# Designing a minibinder against a DUF2513 protein

The target, a DUF2513 domain-containing protein from Bacillota: MKLNFDRVRFLLLDIEENIPLNHFKEFNSQESEDDVYTLKKLIEAGFINATVSNFMDGNTTIYVKELTYNGHEFLNNIRNPKAVEHTKNVLKEIGSASLQIMSQVASEFMMKQLGL

The starting binder, a helical chain of 74 residues: QLTEEEMLKKITKQYLKDLLGGKEPSEEAIEQFAEFFLKHGSEESIDKFFSNTEEIKKILELLIKEIEKKSKKQ

Structure prediction before any mutation:
């Protein structure tokens, strides 16, 4: 399985907009293996706080709570449609789907856009 | 969207079902185990707690024994 940038961005926006303070949203692998994989990578990158439960039948359930400080920072760098377009083009050229590269490329683009 | 209590009950139910070989746990077992976890767990320890199968087995065994003694019906 590999990351999809549009799906990463969608999930981060959904978490920010639709999860109230001290509440959790359930995701499970029976509904979407891609979303569970994406959320696992977001946890590993330190962009979201979540609880992961693995069951003996092979089902994985993730209860997502919130974006971390770094998750908010990353999402802010990928809100701008031009930052999205630039980041996707760079990822395509180098053949990468890494969150680390997505974060770095988006951050550098936004710094240049803001004259920083 | 789920409160922490609702989330813990869902996790507890699935975990108890795994330990019972796929059989549905009673609502009383779910409530007692979830309540025990809320009183004795912290947010930082939730992931650690559910990753430790042996400790959960011991807690479940104690809860099942307490429930069976209370509900002596044959």
């Amino acid at each position: 399985m590999k990351l999809n940038f549009d799906r990463v961005r969608f999930l981060l926006l959904d978490i920010e907009e639709n999860i109230p303070l001290n509440h959790f949203k359930e995701f499970n692998s029976q509904e979407s293996e891609d979303d569970v994989y994406t959320l696992k990578k977001l946890i590993e990158a330190g962009f979201i706080n979540a609880t992961v439960s693995n069951f003996m039948d092979g089902n994985t359930t993730i209860y997502v709570k919130e974006l971390t400080y770094n998750g908010h920072e990353f999402l802010n760098n990928i809100r701008n449609p031009k930052a999205v377009e630039h980041t996707k083009n760079v990822l395509k050229e180098i053949g990468s789907a890494s969150l680390q590269i997505m974060s770095q490329v988006a951050s550098e683009f936004m710094m240049k856009q803001l004259g920083l | 969207q789920l409160t922490e209590e609702e989330m813990l009950k869902k996790i507890t139910k699935q975990y108890l079902k795994d330990l019972l070989g796929g059989k549905e746990p009673s609502e009383e077992a779910i409530e007692q185990f979830a309540e025990f976890f809320l009183k004795h767990g912290s947010e930082e320890s939730i992931d650690k707690f559910f990753s430790n199968t042996e400790e959960i087995k011991k807690i479940l065994e104690l809860l099942i024994k307490e429930i069976e003694k209370k509900s002596k019906k044959q």

The target site comprises strand residues E26, N49 to F55, N59, Y63 and K65, loop residues P20, N22 to F24, M56 and D57, and helical N18. All structures and binding effects here are computed, not measured.

Substitutions are always in the binder. Each trial is compared with the template, the best design so far. The first template has no reliably modelled position on the target, so its residues have no assignable contacts.

## The binder's N-terminal loop and helices

Q: Trial 1 makes L2->M + E4->N + K10->I, in the N-terminal loop and helix 1. What happens to binding?

A: Predicted affinity is lower. Two charges are gone, but with the binder still unplaced, contacts cannot explain the drop.

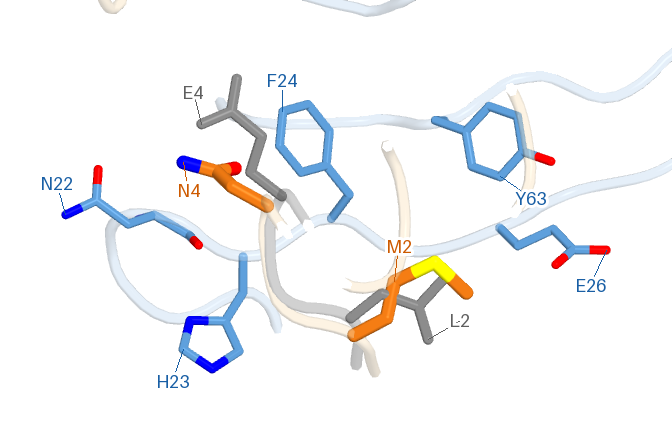
L2->M + E4->N near target F24 and Y63, with old side chains gray, new ones orange and target residues blue. Only one of the repeated predictions is pictured each time, with dashes for its possible hydrogen bonds; the text goes by what most predictions agree on, which may be fewer bonds.

Q: Trial 2 puts arginines in helices 3 and 4 with D47->R + T53->R. Does positive charge matter?

A: Predicted affinity is essentially unchanged, and no dependable binding mode emerges.

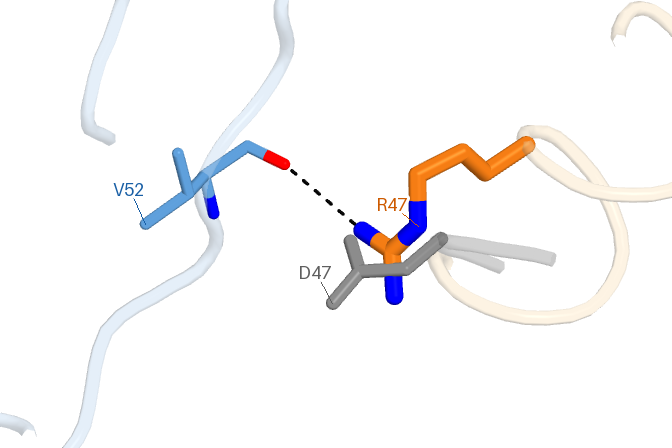
D47->R near target V52, with the old binder laid onto the new pose.

Q: What comes of L2->P + D18->A + I46->R, spanning the loop and helices 1 and 3, in trial 3?

A: These are expected to reduce affinity. Proline removes a backbone NH and arginine charges a hydrophobic position, but the docking is too uncertain to blame either.

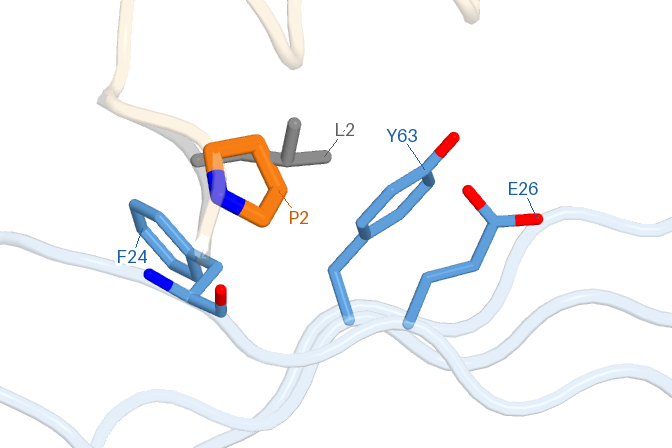
L2->P near target F24, E26 and Y63.

Q: Trial 4 neutralizes two helix 1 acids and shortens a helix 3 side chain: E4->Q + D18->N + I46->V. What follows?

A: Predicted affinity stays about level, and the interface remains undefined.

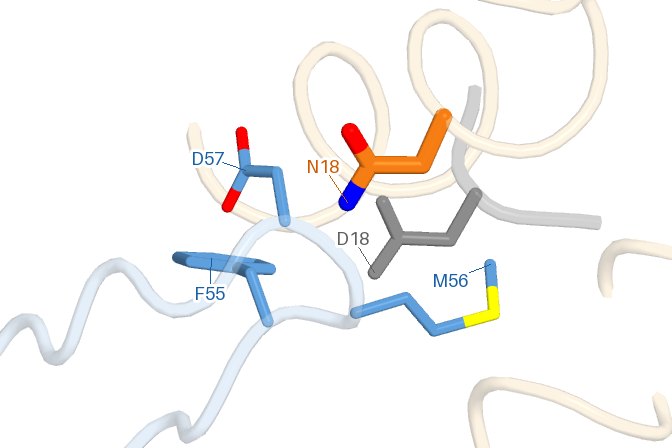
D18->N near target F55, M56 and D57.

Q: How does trial 5 fare, exchanging isomers with L2->I + I46->L?

A: Little changes in predicted affinity. Only the branching differs, and the binder still finds no clear seat.

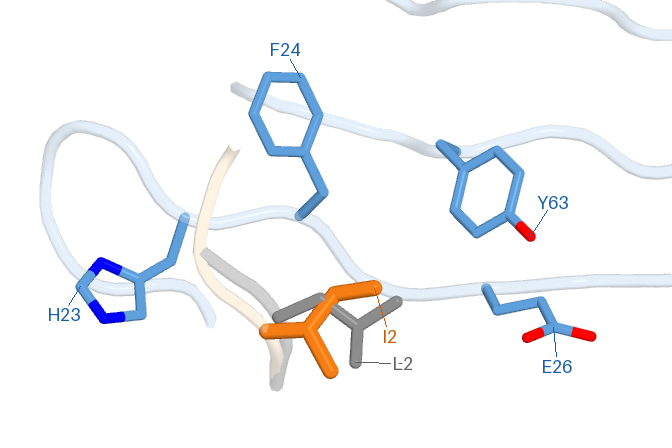
L2->I near target H23, F24 and Y63.

Q: Trial 6 places bulky hydrophobic residues in the loop and helix 1 with L2->F + M7->I + Q14->I. What is the effect?

A: Predicted affinity is lower, with no trustworthy contacts to show why.

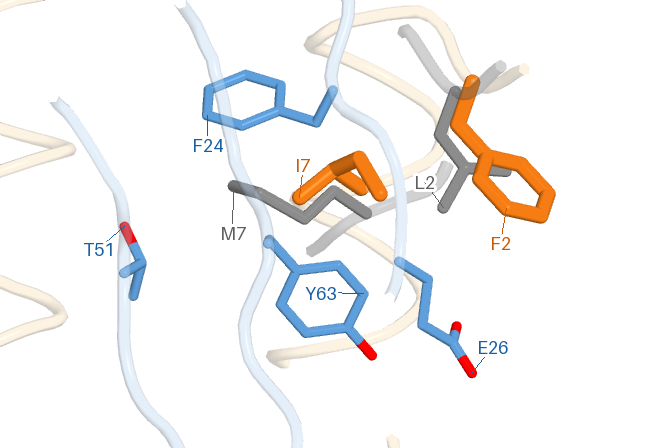
L2->F + M7->I near target F24, T51 and Y63.

Q: In trial 7, helix 1 gains an acid and a leucine through I11->E + Q14->L. How does binding respond?

A: The pair is expected to reduce affinity. Charging a hydrophobic position may be costly, though the placement is too uncertain to tell.

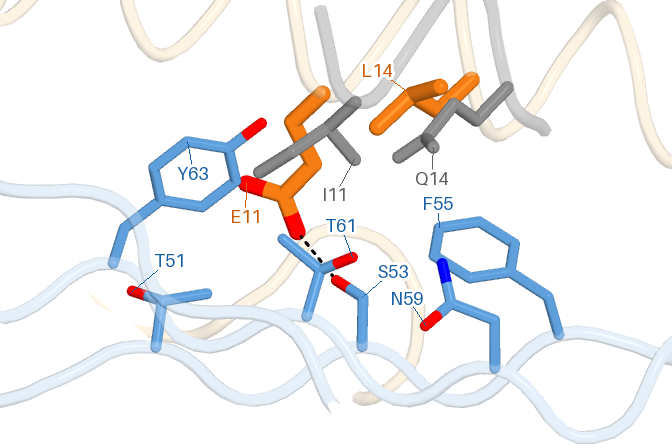
I11->E + Q14->L near target S53, F55 and Y63.

Q: Trial 8 makes three polar positions in helices 1 and 3 nonpolar: K10->M + Q14->F + D47->L. What results?

A: Predicted affinity is lower, again without a settled complex. Added hydrophobic surface does not guarantee an interface.

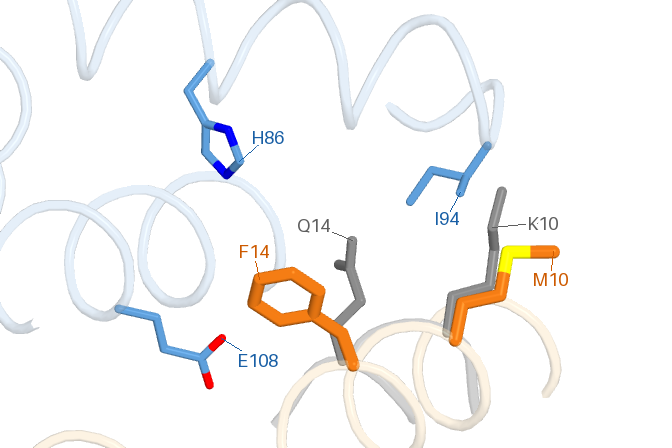
Q14->F + K10->M with target H86, I94 and E108, the old binder laid onto the new pose.

Q: What about trial 9, which keeps three positions polar with Q1->N + Q14->H + D47->E?

A: Predicted affinity is about the same, although contacts now appear. Binder N1 hydrogen-bonds to the backbone of target N18 and rests against target P20 and H23. Binder H14 meets target F55, while binder E47 only grazes target V52 and N54. The starting design remains the template.

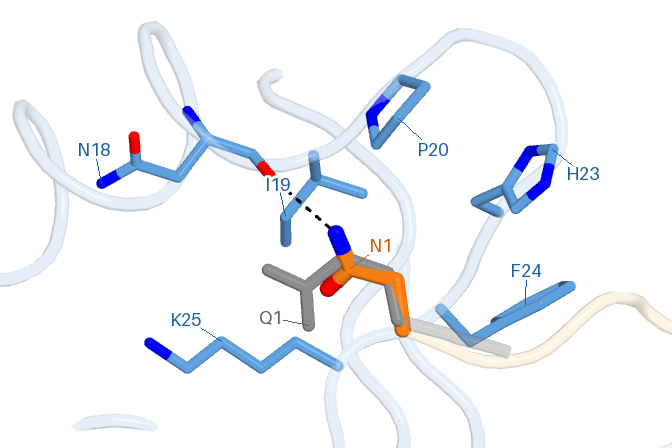
Q1->N near target N18, P20 and H23.

Q: Trial 10 combines L2->M + E4->F + D47->R, at positions with no defined partners in the template. What does this do?

A: Predicted affinity is much higher, and this becomes the template. All three new residues touch target F24. Binder M2 also makes a backbone-to-backbone hydrogen bond with it and contacts target Y63. Binder R47 hydrogen-bonds to target N49 and T51, despite lying against the like-charged target K65.

Enclosing an aromatic ring in nonpolar surface plausibly anchors the binder. Only E4->F is new, as the other two appeared without benefit in trials 1 and 2, but it is never tested alone, so the credit belongs to the combination.

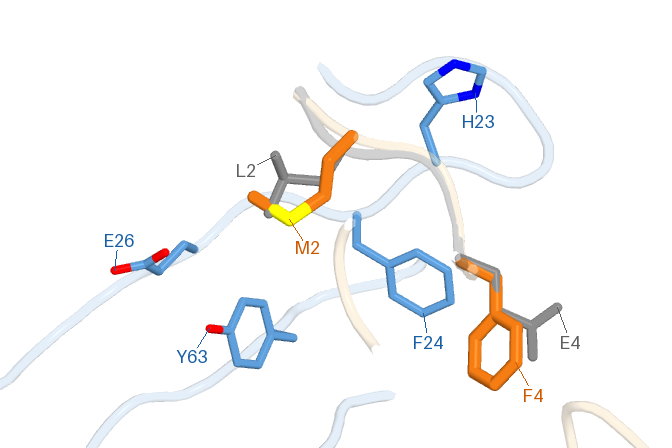
L2->M + E4->F near target H23, F24 and Y63.

## Helix 1 and the target's aromatic residues

Q: Trial 11 makes Q1->S + I11->V + Q14->R. Binder Q1 hydrogen-bonds to the backbone of target N18 and touches target P20 and K25. Binder I11 lies against target Y63, and binder Q14 against target F55. What changes?

A: These are expected to enhance affinity, and all three join the template. Binder S1 now touches and hydrogen-bonds to target H23, while binder V11 and R14 keep their aromatic partners. Serine may fit the target loop better, and arginine often pairs well with aromatic rings, but their contributions cannot be separated.

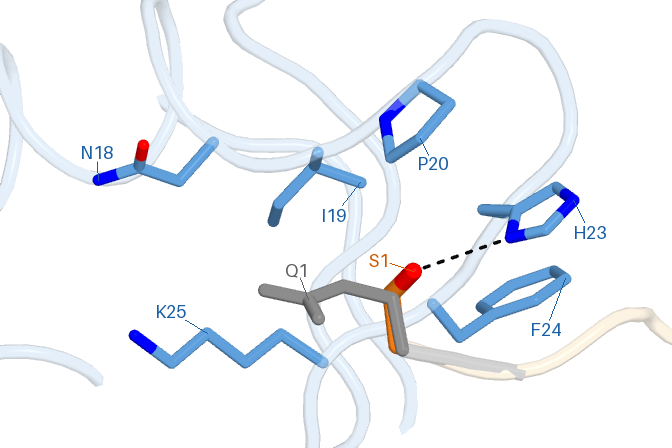
Q1->S near target N18, P20 and H23.

Q: Trial 12 tries F4->M + M7->K + V11->T. Binder F4 contacts target F24, binder M7 sits among target F24, T51 and Y63, and binder V11 meets target Y63. What is the outcome?

A: Predicted affinity is far lower, and the binder loses its defined position. Removing a ring while adding a charge and a hydroxyl probably disrupts the nonpolar cluster.

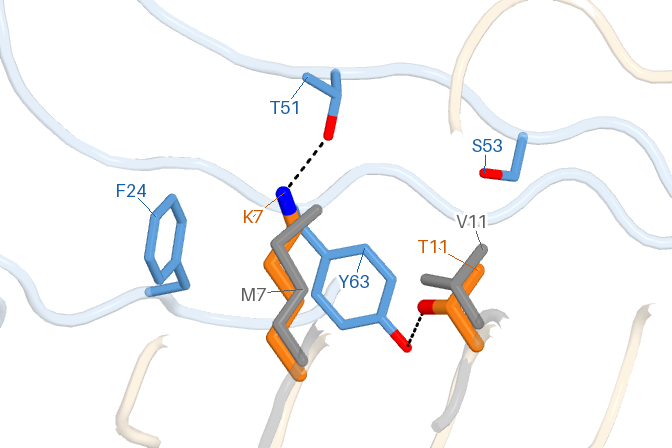
M7->K + V11->T near target F24, T51 and Y63.

Q: Trial 13 makes Y15->F + S42->D. Binder Y15 leans on target F55, and binder S42, in a loop, has no lasting target contact. How much does this matter?

A: The pair is expected to reduce affinity sharply. Neither new residue holds a steady contact. Binder M7 also loses target T51, and hydrogen bonds vanish from binder R47 to target N49 and from binder T53 to target N54. Such scattered losses suggest the binder shifts, whether from the missing hydroxyl or the new charge.

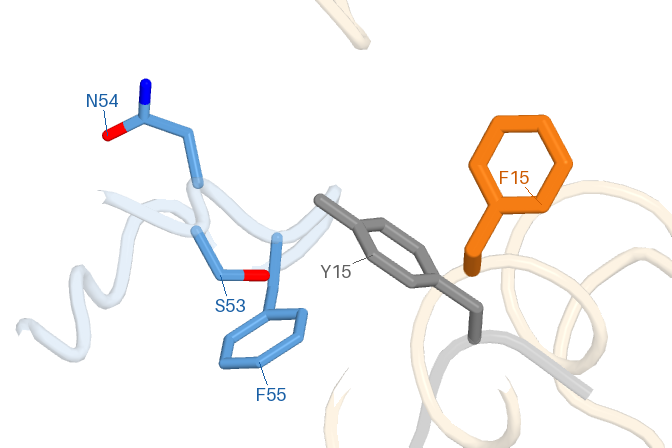
Y15->F near target S53, N54 and F55.

## The target's strands and the M56 loop

Q: Trial 14 makes M2->F + F50->D + T53->E. Binder M2 engages target F24 and Y63, binder F50 in helix 3 brushes target T51 to S53, and binder T53 hydrogen-bonds to the backbone of target N54. What happens?

A: Predicted affinity falls steeply, and no reliable arrangement survives. The acids may be poorly suited to this uncharged strand, or losing F50 may loosen the binder's fold. Phenylalanine at position 2, also present in trial 6, could be too rigid.

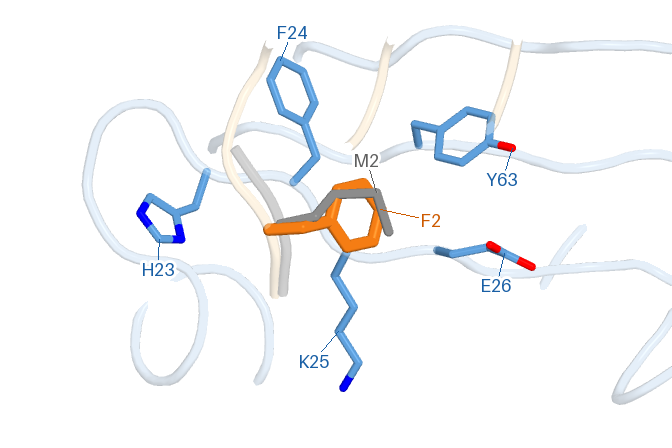
M2->F near target F24, E26 and Y63.

Q: Trial 15 makes R14->G + D18->M + E43->K. Binder R14 touches target F55, binder D18 contacts target M56 and hydrogen-bonds to its backbone, and binder E43 forms a salt bridge with target K65. How does it fare?

A: Predicted affinity is much lower, and the docking becomes uncertain. Each substitution has a plausible cost: glycine destabilizes helices, methionine is a poor hydrogen-bond acceptor, and lysine would repel target K65.

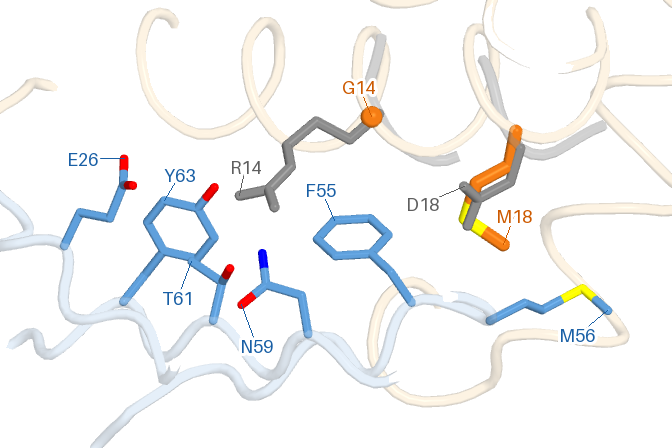
D18->M + R14->G near target F55 and M56.

Q: Trial 16 alters helix 4 with T53->R + K57->L. Binder T53 hydrogen-bonds to the backbone of target N54, and binder K57 rests on target M56. What is the effect?

A: The pair is expected to enhance affinity greatly, and both are kept. Binder R53 retains the bond to target N54, while binder L57 has no persistent target contact. Elsewhere, binder Y15 gains a hydrogen bond to target S53, and binder D18 reaches target F55. The benefit may be indirect, through better seating of helix 1, but the local contacts do not explain it.

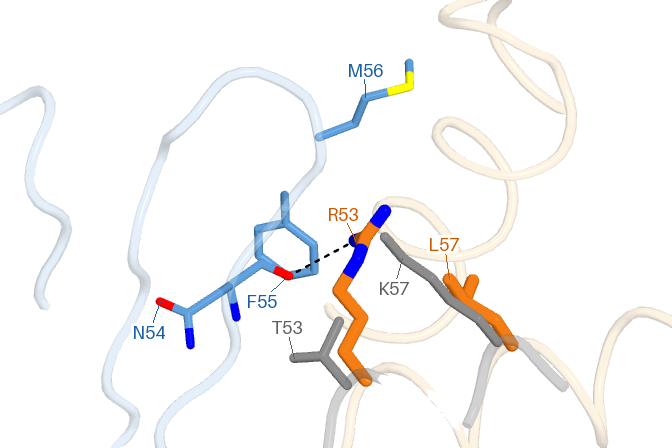
T53->R + K57->L near target N54, F55 and M56.

## The whole interface

The best design carries the substitutions of trials 10, 11 and 16, with a confidently modelled interface and far higher predicted affinity than the start: SMTFEEMLKKVTKRYLKDLLGGKEPSEEAIEQFAEFFLKHGSEESIRKFFSNREEILKILELLIKEIEKKSKKQ

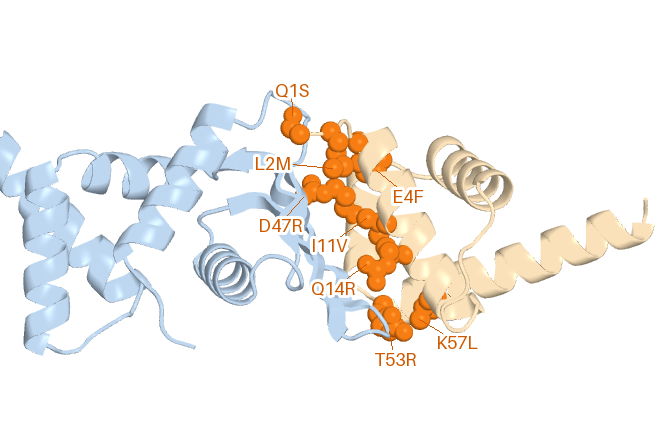
The final complex, with the target pale blue, the binder pale orange and side chains that differ from the start as orange spheres.

The predictions favor a nonpolar cluster over target F24 and Y63, built from binder M2, F4, M7 and V11. At target F55, they favor binder R14, Y15 and D18, which combine packing with polar links to target D57, S53 and the M56 backbone, respectively.

Hydrogen-bonding side chains suit the surrounding surface: binder S1 for target H23, binder R47 for target N49 and T51, and binder R53 for the target N54 backbone. Binder F50 bonds through its backbone to target S53. Salt bridges join binder K10 to target E26 and binder E43 to target K65, while binder position 57 need not touch the target.

The predictions disfavor polar residues in the nonpolar cluster, acids at binder positions 50 and 53, removing the Y15 hydroxyl, and lysine at position 43. Each was tested alongside other substitutions, so these are cautions rather than isolated effects.